# Nanobody design against a helical face of a sigma-70 region 2 domain

This site posed a problem of mixed chemistry. Its helices exposed aromatic and aliphatic side chains, bordered by lysines on one side and acidic residues on the other, so a binder had to cover a greasy surface while accommodating charged edges. The target was an RNA polymerase sigma-70 region 2 domain-containing protein from Cytophagales.

Target sequence: MKNEELFLKKLIQNDKAAVKEIFQANVPLLLKYGHRFTNDVSLVDECLVAVFIDLWKNRATLAQNKSIKIYLLETLRHKIEEKLSQLQLKRA

Starting nanobody: QVQLVESGGGSVQAGGSLRLSCAASGQTLFVFKMGWFRQAPGKEREGVAALHLFTGSTYYADSVKGRFTVSLDNAKNTVYLQMNSLKPEDTALYYCAASLRYRLPGLVPEYYDYWGQGTQVTVSA

Modelled complex:
Amino acid sequence: MKNEELFLKKLIQNDKAAVKEIFQANVPLLLKYGHRFTNDVSLVDECLVAVFIDLWKNRATLAQNKSIKIYLLETLRHKIEEKLSQLQLKRA
Amino acid sequence: QVQLVESGGGSVQAGGSLRLSCAASGQTLFVFKMGWFRQAPGKEREGVAALHLFTGSTYYADSVKGRFTVSLDNAKNTVYLQMNSLKPEDTALYYCAASLRYRLPGLVPEYYDYWGQGTQVTVSA
């Protein structure tokens, strides 16, 4: 059984420690990926936090054959793009 | 929705020790840093010590390094500040604070989102 499947089981069981562990293990990748879109540290950090919140809120649905790593990366991209689009509209 | 309650303040003579406690409740899963700030009368609030709850990194003001230690009890959602070798200059109202910011500086008050009411520490000569 892969480590990701074990983490998914713990996540579904509302194991808060497991949520912190899997998020922390992916933070370096998420930061590297997020900074491909912007150099704004505050913006990436806000989006990183939002990804963590989304992971917790959507934990029950992640058991349906989704890679946690892909989920985290896609969620981060969407949140960064949304924030950047909103900032451009406010400046316009 | 994070509530912070400080305790452990008081009066001591110079050279003495105190341990402050800060109990966190509410939505603490999303708190990445907890820290201690202080404000003496007529002065601006300044960072004292902080702990990153995910990485374990600690942050200390130069004025307290080697004398103060910040630590965490995960089971109680409680952060402590052990203050040793206290000086009259340490006299201040001490605040506990919590941050939802992952990487931003640990001792900058503007990056902290939730604040306690403060506990007084008085160090007499």
């Amino acid at each position: 059984m892969k480590n990701e499947e074990l983490f998914l089981k713990k996540l579904i069981q509302n194991d808060k420690a497991a949520v912190k562990e899997i998020f922390q293990a992916n933070v370096p990748l998420l930061l590297k990926y997020g900074h491909r879109f912007t150099n704004d540290v505050s913006l990436v950090d806000e989006c990183l936090v939002a990804v963590f919140i989304d992971l917790w809120k959507n934990r029950a649905t992640l058991a349906q054959n989704k890679s946690i790593k892909i989920y985290l990366l896609e969620t981060l991209r969407h949140k960064i793009e949304e924030k950047l689009s909103q900032l451009q509209l406010k400046r316009a | 929705q994070v509530q912070l309650v400080e305790s452990g303040g008081g009066s001591v003579q110079a050279g003495g020790s105190l341990r402050l406690s800060c109990a966190a409740s509410g939505q603490t899963l999303f708190v990445f840093k907890m820290g201690w700030f202080r404000q003496a009368p007529g002065k601006e609030r300044e960072g004292v010590a902080a702990l990153h709850l995910f990485t374990g990194s600690t942050y200390y003001a130069d004025s307290v390094k080697g004398r103060f230690t910040v630590s965490l009890d995960n089971a109680k959602n409680t952060v402590y500040l052990q203050m040793n070798s206290l000086k009259p200059e340490d006299t201040a109202l001490y605040y506990c604070a919590a941050s939802l910011r992952y990487r931003l500086p640990g001792l900058v008050p503007e990056y902290y989102d939730y604040w306690g009411q403060g506990t007084q520490v008085t160090v007499s000569a």

All structures and effects were computed rather than measured, with each outcome drawn from a comparison of predicted interfaces. Numbering is sequential along each chain and follows no antibody scheme. Each design was compared with the parent sequence, meaning the best one up to that point.

At the start, binder L29, F30 and F32 in CDR1 and F54 in CDR2 surrounded target F52. In CDR3, Y102 lay against target V27 and L48, and R103 formed a salt bridge with target D45.

## CDR1 and the loop margins

The first design, L29D/L53Q/T55H/R101N, was predicted to bind far worse and could not be placed reliably on the target. Binder L29 had rested against target K16, F52 and W56, while the other replaced residues only grazed the surface. The cost of burying aspartate beside aromatic rings was a plausible cause, though it was not tested alone.

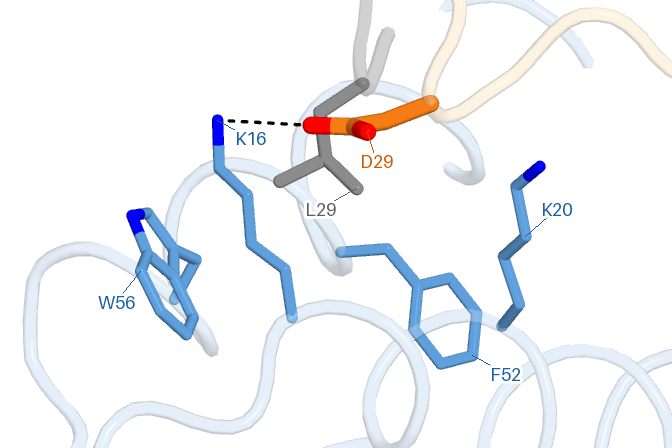
Binder L29D beside target K16, K20, F52 and W56, with the old side chain gray, the new one orange and target residues blue. Dashes in these pictures mark polar contacts in a single prediction; the description keeps to bonds found in a majority of the models.

L29M/L100Q gave a predicted gain and became the parent sequence. The longer, flexible methionine kept leucine's contacts and reached target V19, while Q100 in CDR3 settled against target V49, which L100 had only brushed. Binder R101 also gained a hydrogen bond to target S42, and binder L104 met target V41 and S42. Either replacement could have been responsible.

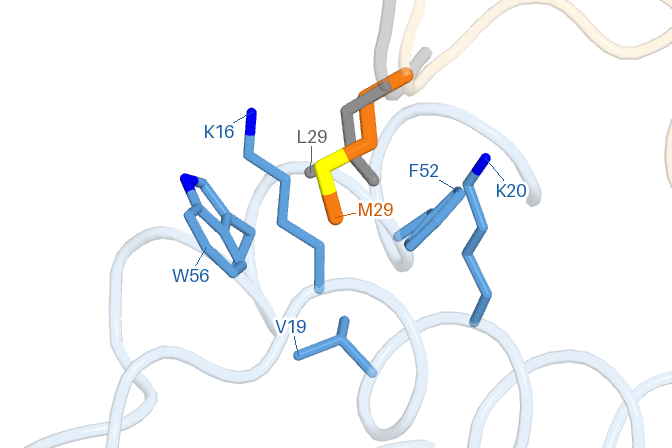
Binder L29M among target K16, V19, K20, F52 and W56.

Computed binding went down with Q100I/L104H. Isoleucine scarcely reached target V49, and histidine lost leucine's hold on target V41 and S42. The hydrogen bond from binder R101 to target S42 also disappeared, suggesting that this stretch of CDR3 sat less snugly.

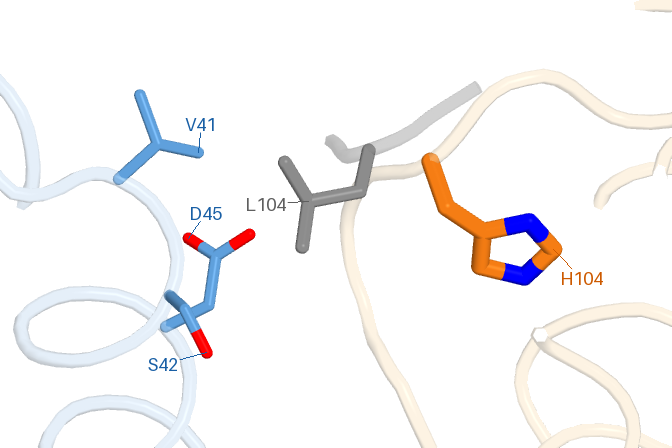
Binder L104H near target V41, S42 and D45.

## The aromatic centre

F54K brought a large predicted loss, leaving no dependable binding pose. The binder's phenylalanine had covered target K20, Q24 and F52, with a backbone hydrogen bond to Q24. Lysine probably suffered both from lacking the ring and from bringing a positive charge near target K20.

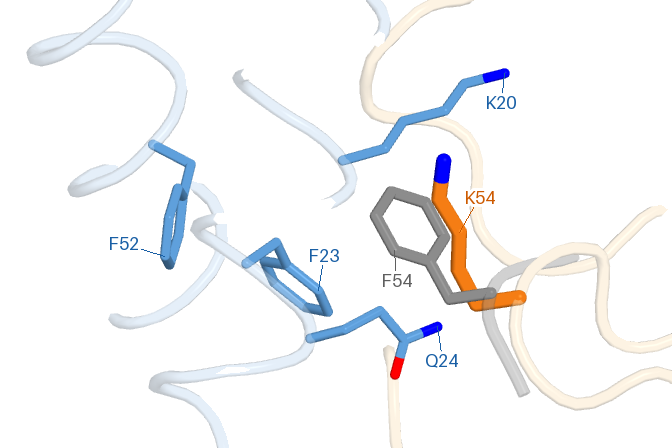
Binder F54K with target K20, F23, Q24 and F52.

The F30W design was expected to be a weaker binder. Tryptophan retained the contacts with target F52, I53 and W56 and added V19, but neighbouring binder M29 lost touch with target F52. The larger ring seemed to gain its extra contact at its neighbour's expense.

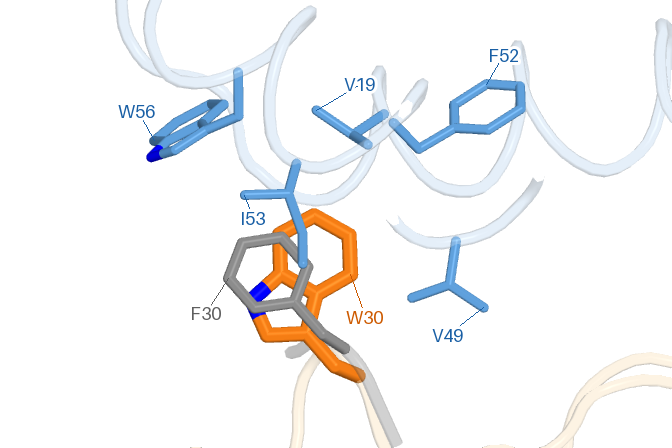
Binder F30W beside target V19, V49, F52, I53 and W56.

R101I/Y102K was predicted to bind worse. Isoleucine gave up arginine's hydrogen bond to target S42 and salt bridge to E46, while lysine left tyrosine's place on target V27 and L48 for V49. The nanobody shifted and CDR1 lost some hydrophobic contacts, suggesting that this CDR3 pair helped to position the other loops.

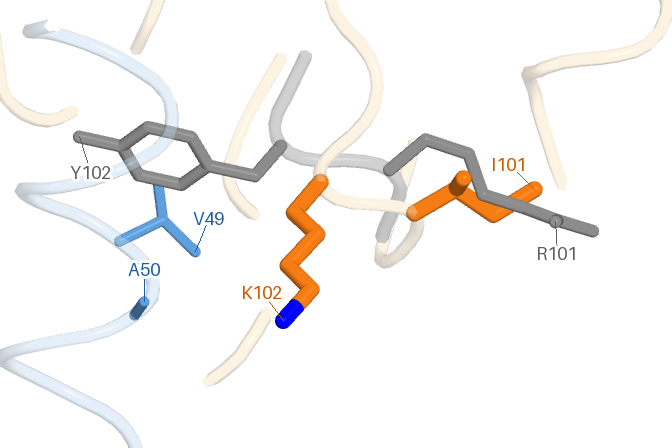
Binder R101I/Y102K near target V49 and A50, with the old binder overlaid on the new pose.

With F30V, computed binding fell. Valine touched only target I53, giving up F52 and W56. Taken with the tryptophan result, this pointed to a size preference at binder position 30, with phenylalanine long enough to span the patch without crowding it.

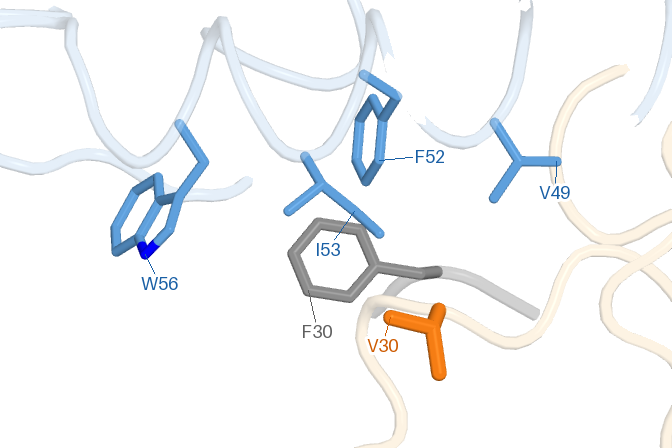
Binder F30V beside target V49, F52, I53 and W56.

F32Y/Y102F produced a large predicted loss, and the model settled on no trustworthy pose. Binder F32 had sat among target F23, V49 and F52, where an added hydroxyl might have been buried without a partner. Binder Y102, on target V27 and L48, lost its hydroxyl at the same time, so the two effects could not be separated.

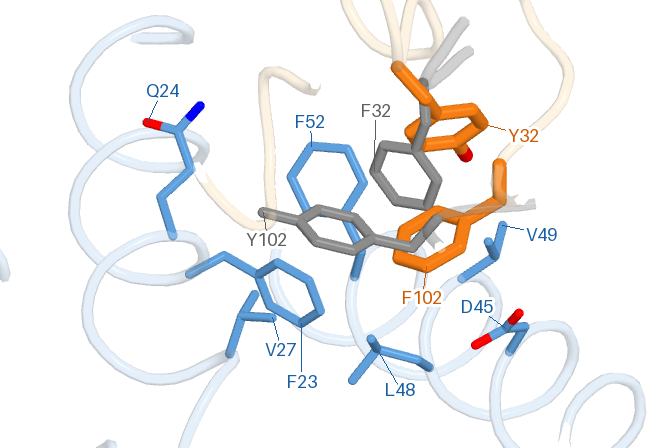
Binder F32Y/Y102F with target F23, Q24, V27, D45, L48, V49 and F52.

## Along CDR3 and across to CDR1

V108N was predicted to bind better and was carried into the parent sequence. Neither valine nor asparagine at this CDR3 position touched the target consistently, so the contacts did not explain the gain.

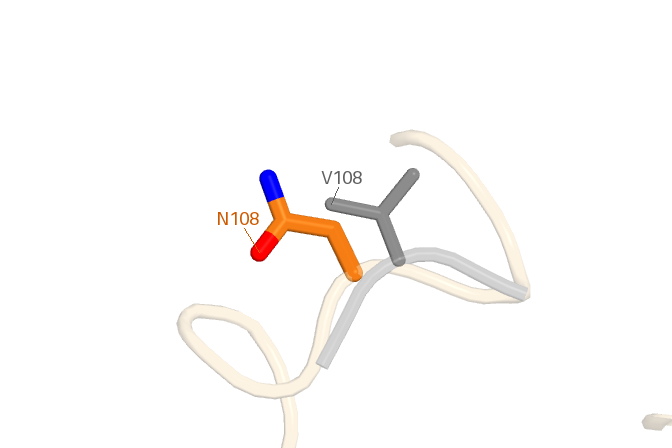
Binder V108N, with no target residue near enough to be drawn.

Computed binding dropped sharply with M29F/Q100L/R101L/L104A. Binder F29 touched the same residues as methionine, although binder F30 lost target W56. In CDR3, L100 only skimmed target V49, L101 lost the polar links to target S42 and E46, and A104 gave up target V41, S42 and a backbone hydrogen bond to D45. The loosened CDR3 was the likelier cause.

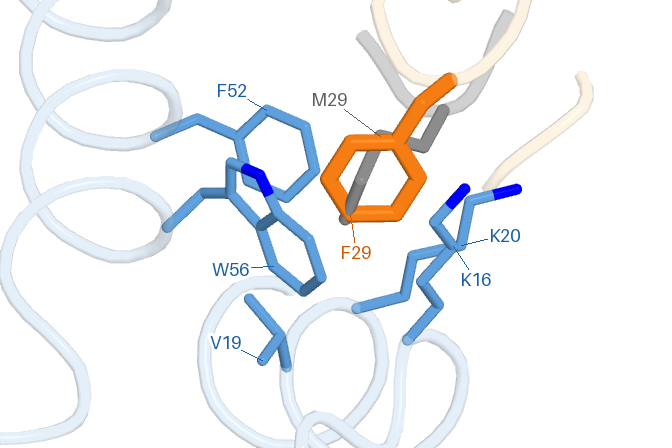
Binder M29F among target K16, V19, K20, F52 and W56.

T28Y/M29F/Y102W/R103M was expected to be a stronger binder and became the parent sequence. Binder Y28 made no lasting contact, and F29 again matched methionine's partners. The broader W102 kept target V27 and L48, added F23 and Q24, and formed a backbone hydrogen bond to D45.

Binder M103 surrendered arginine's salt bridge to target D45 and hydrogen bond to H35, but still lay against L31 and D45 and kept the backbone bond to D45. Binder R101 gained contact with target D45, while binder L104 lost target V41. Wider coverage by tryptophan may have outweighed the losses, though this design alone could not assign credit.

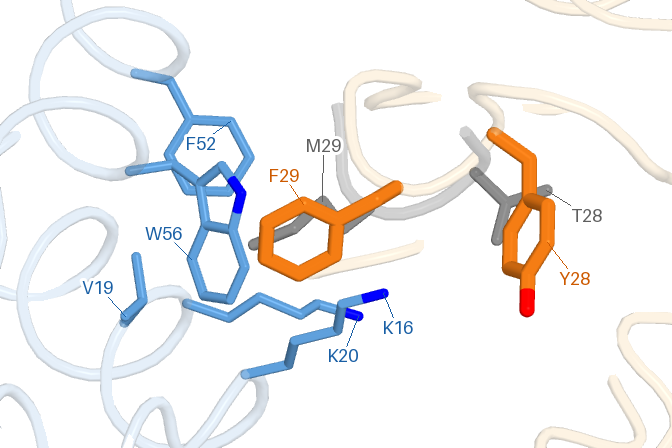
Binder T28Y/M29F with target K16, V19, K20, F52 and W56.

## The hydrophobic face shared by the loops

F29L/F54P/W102F/L104I was predicted to bind far worse, with no reliable placement. It removed both the F29 and F54 rings from around target F52 and shrank the ring facing target F23 and V27. Proline may also have disturbed the CDR2 backbone that bonded to target Q24, and branched isoleucine the CDR3 backbone near target D45.

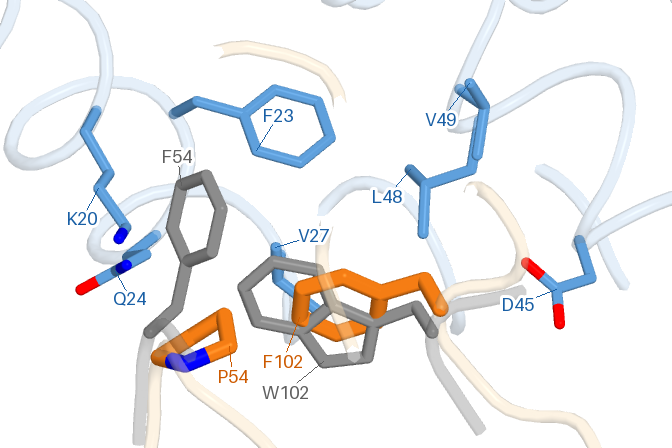
Binder F54P/W102F with target K20, F23, Q24, V27, D45, L48 and V49.

A large predicted loss followed F29I/L53N/R101F/L104F, and its pose was uncertain. Binder R101 and L104 had both engaged target S42 and D45, a polar edge probably ill suited to phenyl rings. Losing the ring on target F52 and W56 could also have mattered, whereas binder L53 had only grazed target K20.

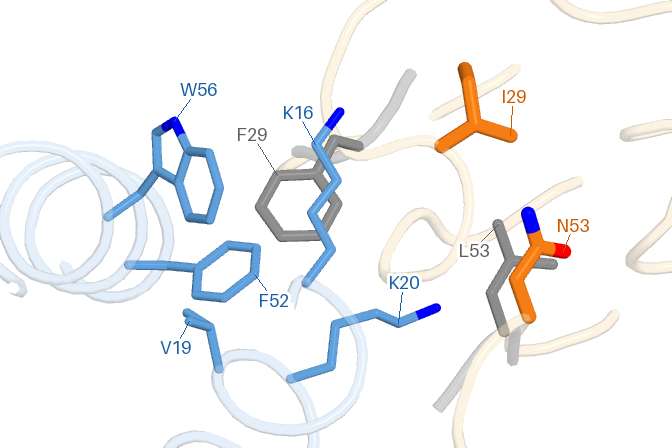
Binder F29I/L53N near target K16, V19, K20, F52 and W56, with the variant overlaid on the parent's pose.

F29Y/F30S/F32L/M103L was expected to be a much weaker binder and yielded no credible pose. It altered every CDR1 phenylalanine around target F52, along with the methionine on target L31. Small, polar serine at binder position 30 was a reasonable suspect given the valine result, but the other replacements could have contributed.

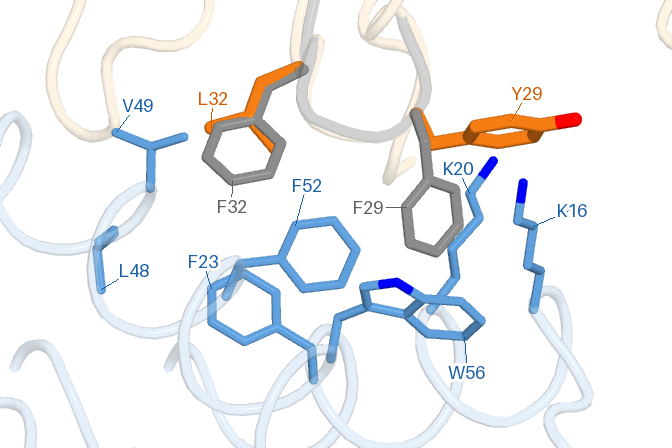
Binder F29Y/F32L near target K16, K20, F23, L48, V49, F52 and W56, with the variant overlaid on the parent's pose.

The reversal W102Y lowered computed binding. Tyrosine kept target F23, V27, L48 and the backbone bond to D45, but hydrogen-bonded to Q24 instead of packing against it. Binder Q100 also lost target V49. This isolated a benefit from tryptophan, whose larger surface appeared to be worth more than the hydrogen bond.

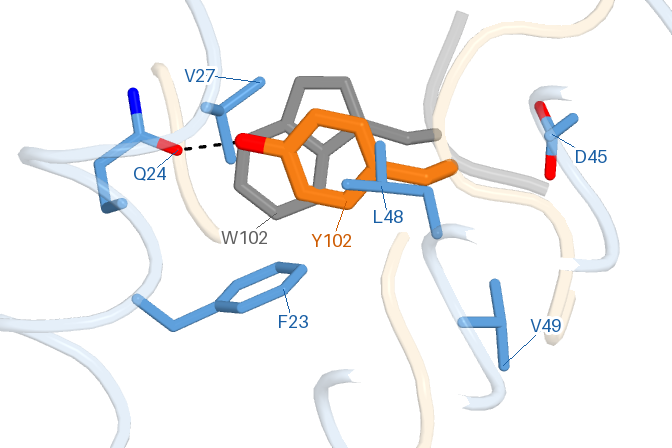
Binder W102Y with target F23, Q24, V27, D45, L48 and V49.

F32M/W102Q was predicted to bind far worse. Methionine kept target V49 and F52 but lost F23, and glutamine traded all of tryptophan's contacts for target V49. The nanobody moved, and binder Q100 and R101 lost contacts too, consistent with one or both rings having anchored the pose.

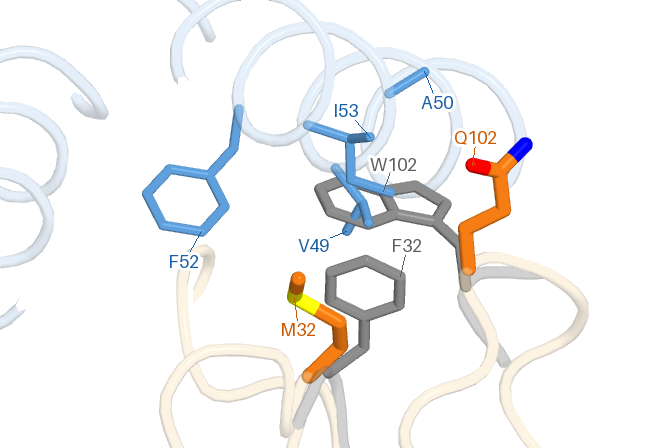
Binder F32M/W102Q near target V49, A50, F52 and I53, with the old binder overlaid on the new pose.

## The whole interface

The best design carried T28Y/L29F/L100Q/Y102W/R103M/V108N relative to the start. It was predicted to bind far better than the starting nanobody, and its interface was modelled with confidence.

Final sequence: QVQLVESGGGSVQAGGSLRLSCAASGQYFFVFKMGWFRQAPGKEREGVAALHLFTGSTYYADSVKGRFTVSLDNAKNTVYLQMNSLKPEDTALYYCAASQRWMLPGLNPEYYDYWGQGTQVTVSA

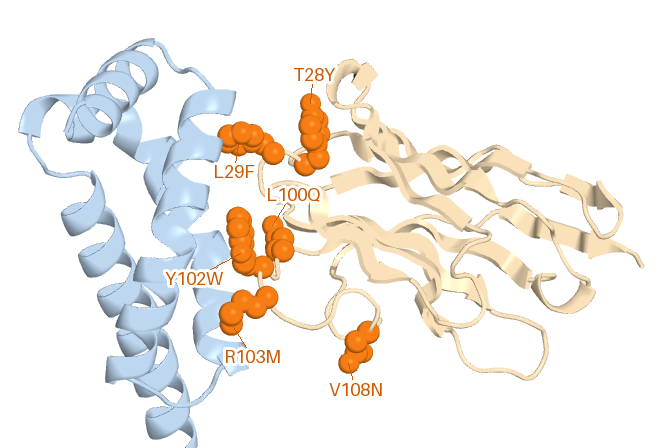
The final complex, with the target pale blue, the binder pale orange and side chains that differ from the start as orange spheres.

The predictions favored aromatic coverage of the target's hydrophobic face. Single replacements supported binder F30 on target F52, I53 and W56, binder F54 on target K20, Q24 and F52, and binder W102 on target F23, Q24, V27 and L48. Combined replacements gave less direct support for keeping binder F32 and placing methionine or phenylalanine at position 29.

Toward the acidic edge, the favored designs held binder Q100 against target V49, binder R101 hydrogen-bonded to target S42, and binder L104 alongside. Binder positions 102 to 104 ended up making backbone hydrogen bonds to target D45, and position 103 accepted methionine in place of a salt-bridging arginine, at least alongside other replacements. Binder N108 was favored for no visible reason.

The predictions argued against lysine at binder position 54, a larger or smaller residue at 30, and a smaller one at 102. With less certainty, they also disfavored aspartate at 29 and hydrophobic replacements for R101.